Scientist: The surface this nanobody covers on the Tol-pal system-associated acyl-CoA thioesterase of Gammaproteobacteria is made of strands, bordered by helices and a loop.

The target sequence is: MCKEFSFNWPVRVYYEDTDAGGVVYYANYLKFYERARTEALRAAGFSQETLRNEENTIFVVSNINVSYRRPARLDDKLIVSLNIIKMARSYLIFQQQITCDDLLLSTAEVKVACVNADTMKPCQIPAQMQEKLTSLTV

The starting nanobody is: EVQLVESGGGLVQPGGSLTLSCAASGFTVGEGIMAWYRQAPGKKRELVAYIEVAGSTNYMKSVKGRFTISRDNAKNSVYLQMNSLRAEDTAVYYCAALDFDTERKYWGQGTLVTVSS

Folding the sequences together gives this model.
């Protein structure tokens, strides 16, 4: 069953992503997921550098659950997908997946917290950002 | 009771290296954000580096490429490897932790790093 996702990001697996047998290290799946989230925010008009400098705000992963179903391999063209399944006052929950040729390789649920960079305290997601991220919310 | 205890500060020459350690008790370092802050004389405390629950790291621009944050879950400790030190890196360095479940933050006592000829 194809699940429709609000945002999709292509990733080519390079030699640097794999072990000697051409299989992607599990830790690099997390990097692919993070890249997709970063690009989704950028597409909505926000960069993490600008948020830190202008809003004194950083977004950090507070919890991640990953399921690894099938290996990604050297030279695969992956699609890393996401939806926001919850937008709370101070955090977001992303549902993500990685596919290759429509075959499901991995799923993830990622909780991302909004934190004040100076105080290290949770803070409210900026209202402007909440408004723009509605397009990713299901 | 949560305690964060920094160590490894000292006097070092420009271009030198130091490793700061932060030993945690009462808090599991893998379950929250661990960060290093620094405060130079007469300046505001600033975020230097942090490591997320999933292991991703981030650095302030002036230290990127010179400093490395890492954590050892078995020792319940966080480290800051500081290379190519400059005079402007002189500061008291603080280990900090944020527990997302309780929304509590914890600070260590600080360790002084002095970079001087």

Colleague: Every structure and binding effect here is computed, not measured. Numbering runs sequentially along each chain, not by an antibody scheme. Each candidate is compared with the reference, the best design so far.

Scientist: Binder E52, in CDR2, lies against target V60 and V61, hydrogen-bonds to the V61 backbone and sits near the like-charged target E34. Is E52Y tolerated without loss of predicted affinity?

Colleague: No, predicted affinity falls. The candidate has no reliable pose, so contacts cannot explain why, though the ring may be too bulky here.

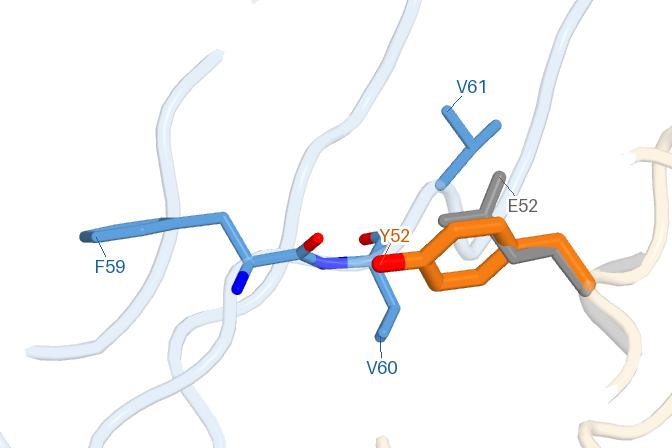
E52Y is laid onto the reference pose near target F59, V60 and V61, with the old side chain gray, the new one orange and target residues blue. These views use one predicted model apiece and draw its polar contacts as dashes; only those that persist from model to model count as bonds in the text.

Scientist: E52D shortens that same side chain. How would you categorise it?

Colleague: As strongly affinity-enhancing in the prediction, and it becomes the reference. D52 keeps the packing and hydrogen bond without the close approach to target E34. Binder V53 and A54 now rest on target V61, and V53 adds a backbone-to-backbone hydrogen bond with it. The shorter acid probably lets CDR2 settle against the strand.

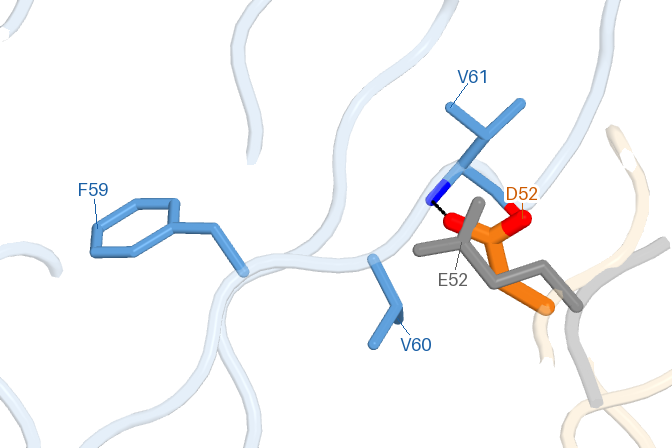
E52D is shown with target F59, V60 and V61.

Scientist: What is the verdict on D52N, which turns that acid on target V60 and V61 into an amide?

Colleague: Highly detrimental to predicted binding, with no dependable pose. Asparagine is about the same size, so shortness alone seems insufficient; the carboxylate itself probably matters.

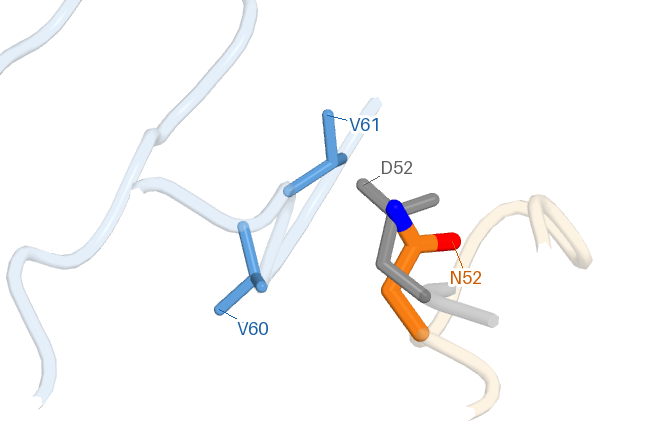
D52N is shown with target V60 and V61.

Scientist: Next door, binder V53 pairs its backbone with target V61 and touches V61 and S62. How would you characterise V53A?

Colleague: Predicted binding is impaired. Alanine keeps those contacts, but binder D52 leaves target V60, binder Y37 loses its hydrogen bond to the target A117 backbone, and binder K44 loses its salt bridge to target D118. Valine's bulk may help seat the whole nanobody.

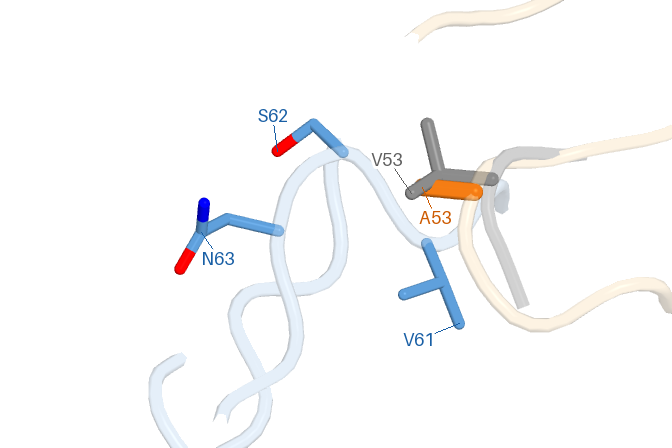
V53A is shown with target V61, S62 and N63.

Scientist: Binder A97, in CDR3, only grazes target M120. Is A97W tolerated?

Colleague: No, modelled affinity drops. Tryptophan finds no lasting target contact, so it apparently adds bulk without useful packing.

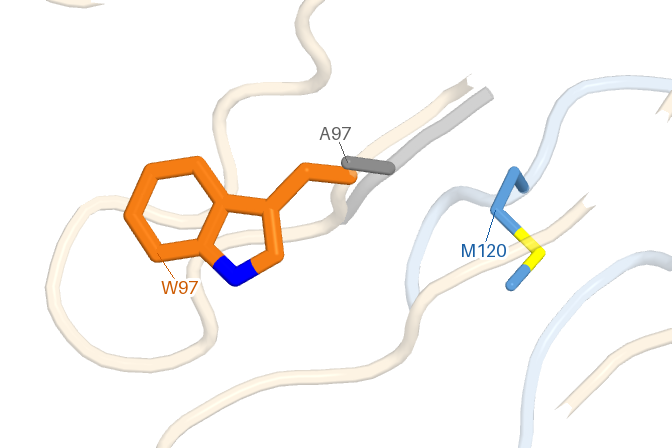
A97W is shown with target M120.

Scientist: Binder L98, also in CDR3, rests on target V115 and M120. Does L98I enhance affinity, reduce it or leave it alone?

Colleague: It sharply reduces predicted affinity. Isoleucine keeps M120 but loses V115. Binder I33 also comes off target M120, and binder E103 off target P122, although the binder Y59 backbone gains a hydrogen bond to target R52. Branching nearer the backbone probably fits this hydrophobic patch poorly.

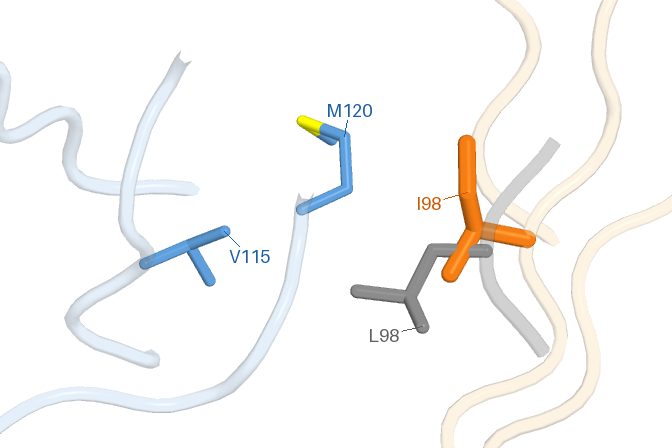
L98I is shown with target V115 and M120.

Scientist: Binder A96, in CDR3, sits against target M120. Verdict on A96W?

Colleague: Very detrimental in the prediction. No trustworthy pose emerges, and a plausible reason is that the large ring has no room.

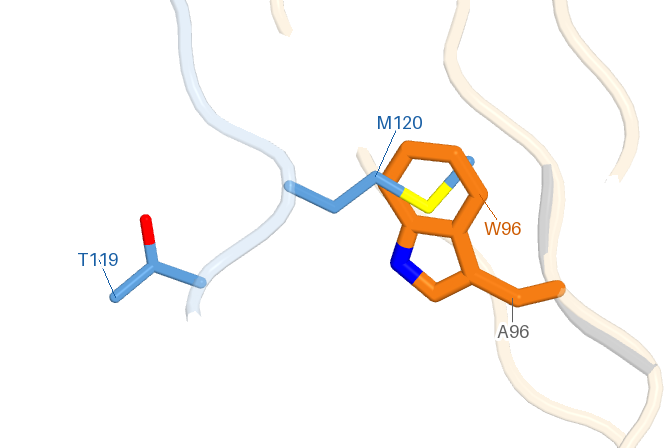
A96W is laid onto the reference pose near target T119 and M120.

Scientist: A96Q puts a slimmer, polar side chain at that M120 contact. What is the binding outcome?

Colleague: Computed binding is severely impaired, again without a settled pose. Two different chemistries fare alike, which suggests this position needs to stay small.

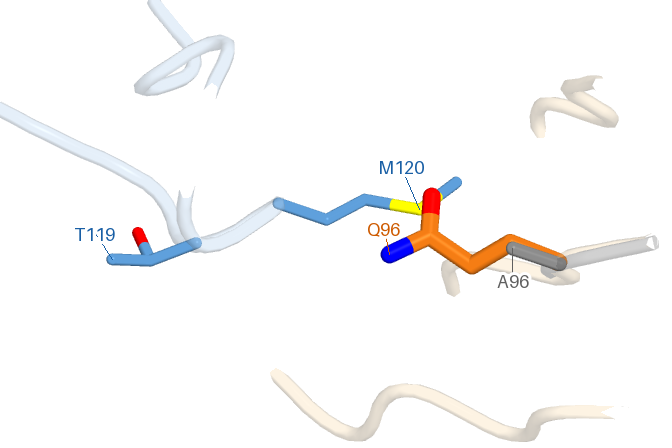
A96Q is laid onto the reference pose near target T119 and M120.

Scientist: Binder N58, in CDR2, just brushes the target's helical Q48 and R52. Is N58T tolerated?

Colleague: No, predicted affinity falls steeply, and the placement becomes uncertain. Such light contacts do not explain the loss; asparagine might instead support the shape of CDR2.

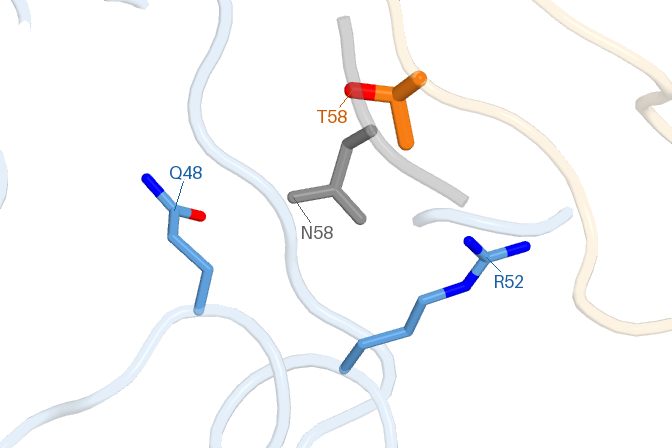
N58T is shown with target Q48 and R52.

Scientist: Back at binder A97, on the fringe of target M120, which category fits A97L?

Colleague: Affinity-reducing, as modelled. Leucine makes no stable target contact, and the pose shifts. Binder I33 and Y37 lose target M120, and Y37 loses its bond to target A117. Instead, binder Y50 and F100 meet M120, and I33 reaches target S62. As with tryptophan, extra bulk seems to disturb the fit.

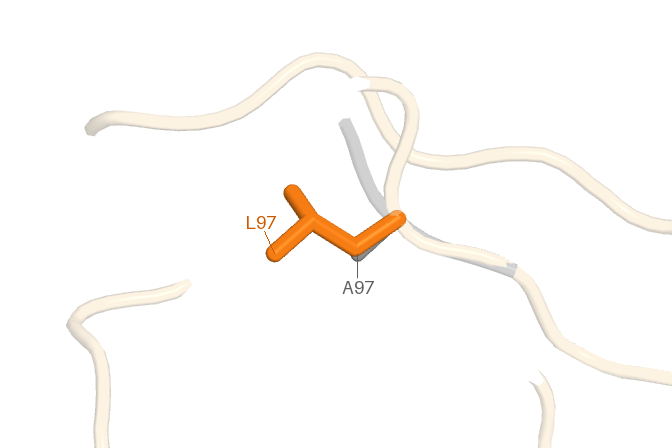
A97L is shown with the old binder laid onto the new pose and no target residue close enough to draw.

Scientist: Binder K105, in CDR3, hydrogen-bonds to the target T119 backbone, touches target M120 and lies near target K121. Your verdict on K105S?

Colleague: Highly beneficial for predicted binding, so it joins E52D in the reference. Serine keeps only the M120 contact. Removing a positive charge beside K121 probably outweighs the lost hydrogen bond.

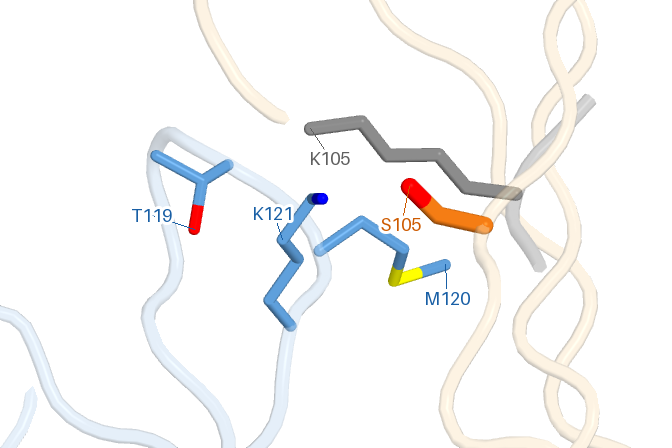
K105S is shown with target T119, M120 and K121.

Scientist: Binder I33, in CDR1, bridges target V60 and M120. How does binding fare with I33L?

Colleague: Predicted binding improves, and this substitution is carried forward too. Leucine keeps both contacts, while binder A96 and W107 gain packing against M120. Its different branching may let these neighbours close around the methionine.

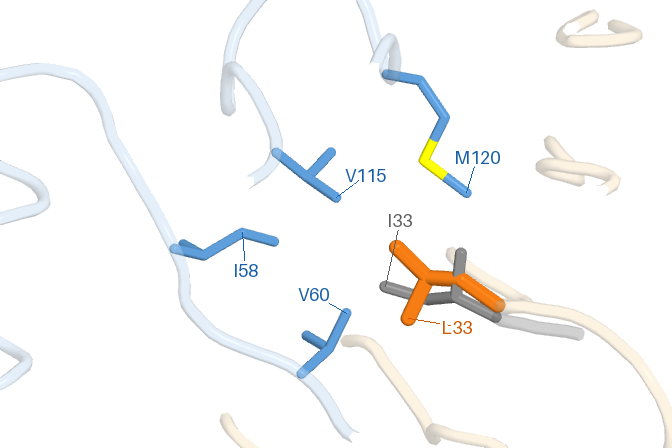
I33L is shown with target I58, V60, V115 and M120.

Scientist: Is L33P tolerated at that bridge between target V60 and M120?

Colleague: No, expected affinity declines. Proline touches both, but binder A96 and W107 lose M120. Contacts move toward the target loop: binder Y37 meets D118, W107 meets T119, and binder S105 hydrogen-bonds to the T119 backbone. The short, rigid ring probably supports the packing around M120 less well.

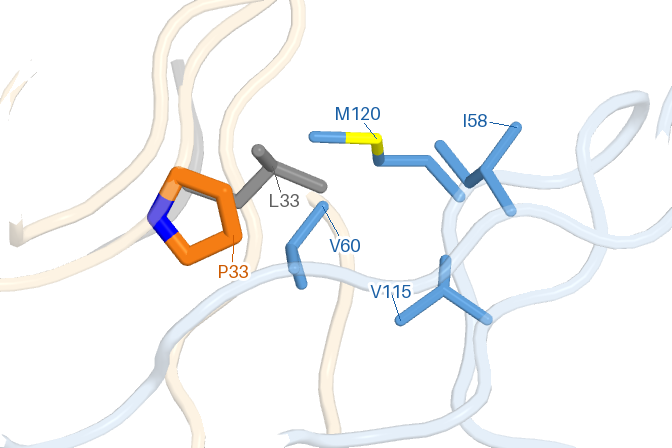
L33P is shown with target I58, V60, V115 and M120.

Scientist: Binder D52 still contacts target V60 and V61 and bonds to the V61 backbone. How would you categorise D52Y?

Colleague: As affinity-reducing in the prediction. Tyrosine keeps the packing and hydrogen-bonds to target E34, while binder L33 gains target V115. However, binder positions 52 and 53 lose their hydrogen bonds to V61, and V53 and A54 no longer lie against it. A snug fit along the strand seems worth more than the new contacts.

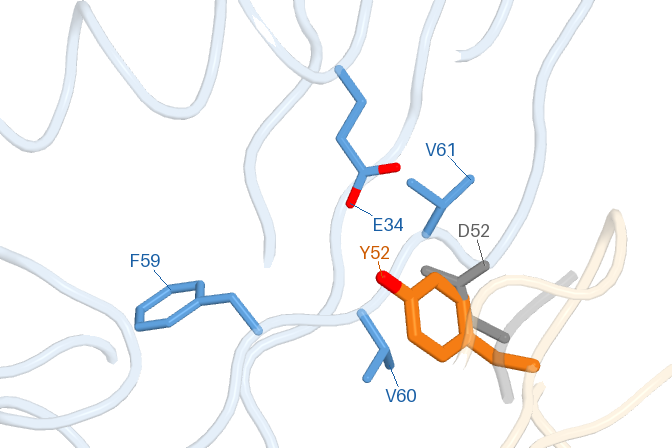
D52Y is shown with target E34, F59, V60 and V61.

Scientist: Binder S105 leans on target M120. Verdict on S105A?

Colleague: Neutral for predicted binding, so the reference keeps serine. Alanine touches target M120 and K121. The hydroxyl appears dispensable, consistent with the earlier gain coming from removing lysine.

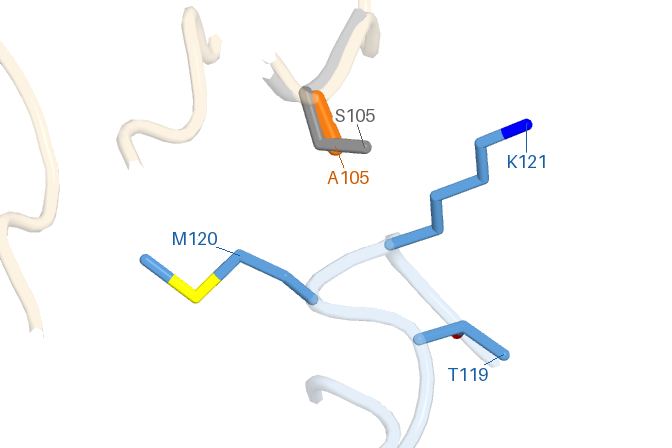
S105A is shown with target T119, M120 and K121.

Scientist: Binder S56, in CDR2, makes only glancing contact with target E34 in the reference. How would you characterise S56Y?

Colleague: Modelled binding is essentially unchanged, and serine stays. The ring lies against E34, but binder V53 loses its packing on target V61, so the effects may cancel.

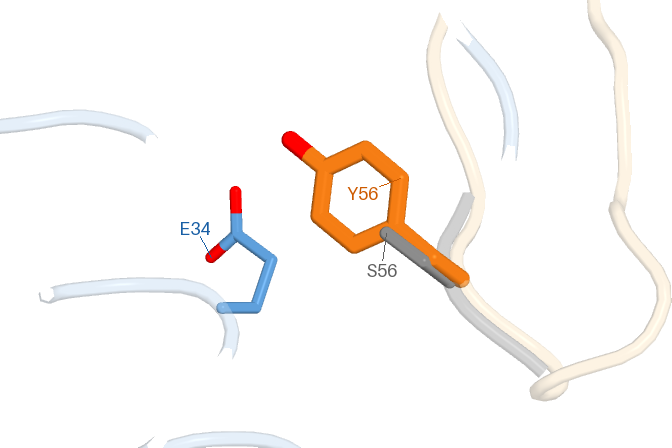
S56Y is shown with target E34.

Scientist: Binder Y59, in CDR2, scarcely reaches target R52. Is Y59F tolerated?

Colleague: Yes, with predicted affinity about the same, so the reference stands. Phenylalanine makes equally faint contact, suggesting the hydroxyl contributes little.

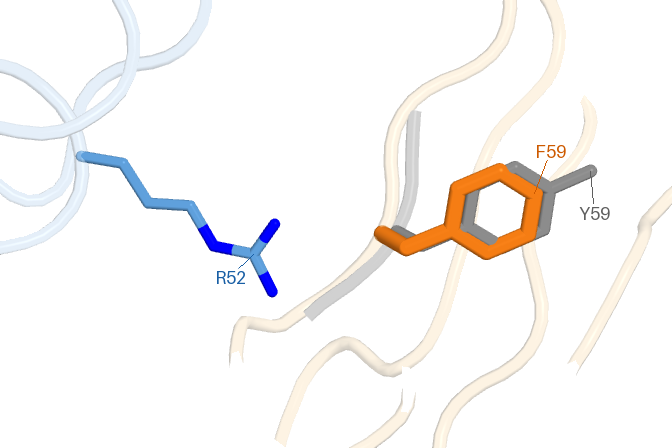
Y59F is shown with target R52.

Scientist: Which candidate ranks best overall?

Colleague: The one combining I33L, E52D and K105S, predicted to bind far better than the start and with a confidently modelled interface.

Its sequence is: EVQLVESGGGLVQPGGSLTLSCAASGFTVGEGLMAWYRQAPGKKRELVAYIDVAGSTNYMKSVKGRFTISRDNAKNSVYLQMNSLRAEDTAVYYCAALDFDTERSYWGQGTLVTVSS

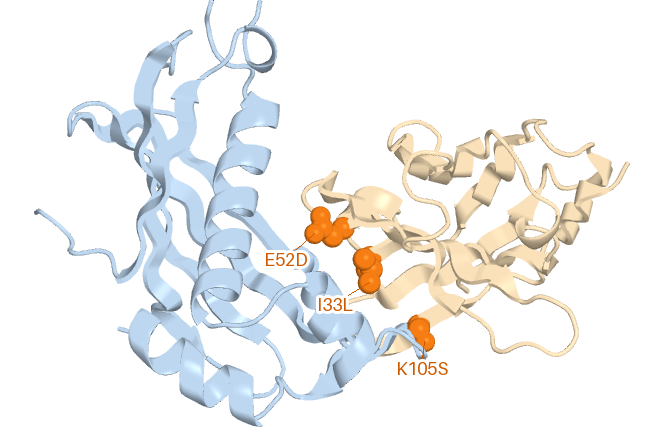
The whole final complex is shown with the target pale blue, the binder pale orange and the side chains that differ from the start as orange spheres.

Scientist: What does this target want from a binder?

Colleague: The predictions favor close, largely hydrophobic packing around target M120, supplied by binder L33, A35, Y37, A96, L98, S105 and W107. Leucine is preferred over isoleucine at both 33 and 98. Position 105, near target K121, suits a small, uncharged residue such as serine or alanine.

They also favor CDR2 lying tight against the target strand at V60 and V61. Aspartate at binder 52 and valine at 53 make the hydrogen bonds to its backbone, while binder Y50 and F100 cover V60 with aromatic rings. Around the edge, the framework adds polar links from binder Y37 to target A117, K44 to target D118 and the L47 backbone to target R52, though no substitution tests these directly.

The predictions argue against lysine at binder 105, added bulk at 96 or 97, proline at 33, alanine at 53, threonine at 58, and longer or neutral side chains at 52. Positions 56 and 59 accept the aromatic substitutions tried, with no expected gain.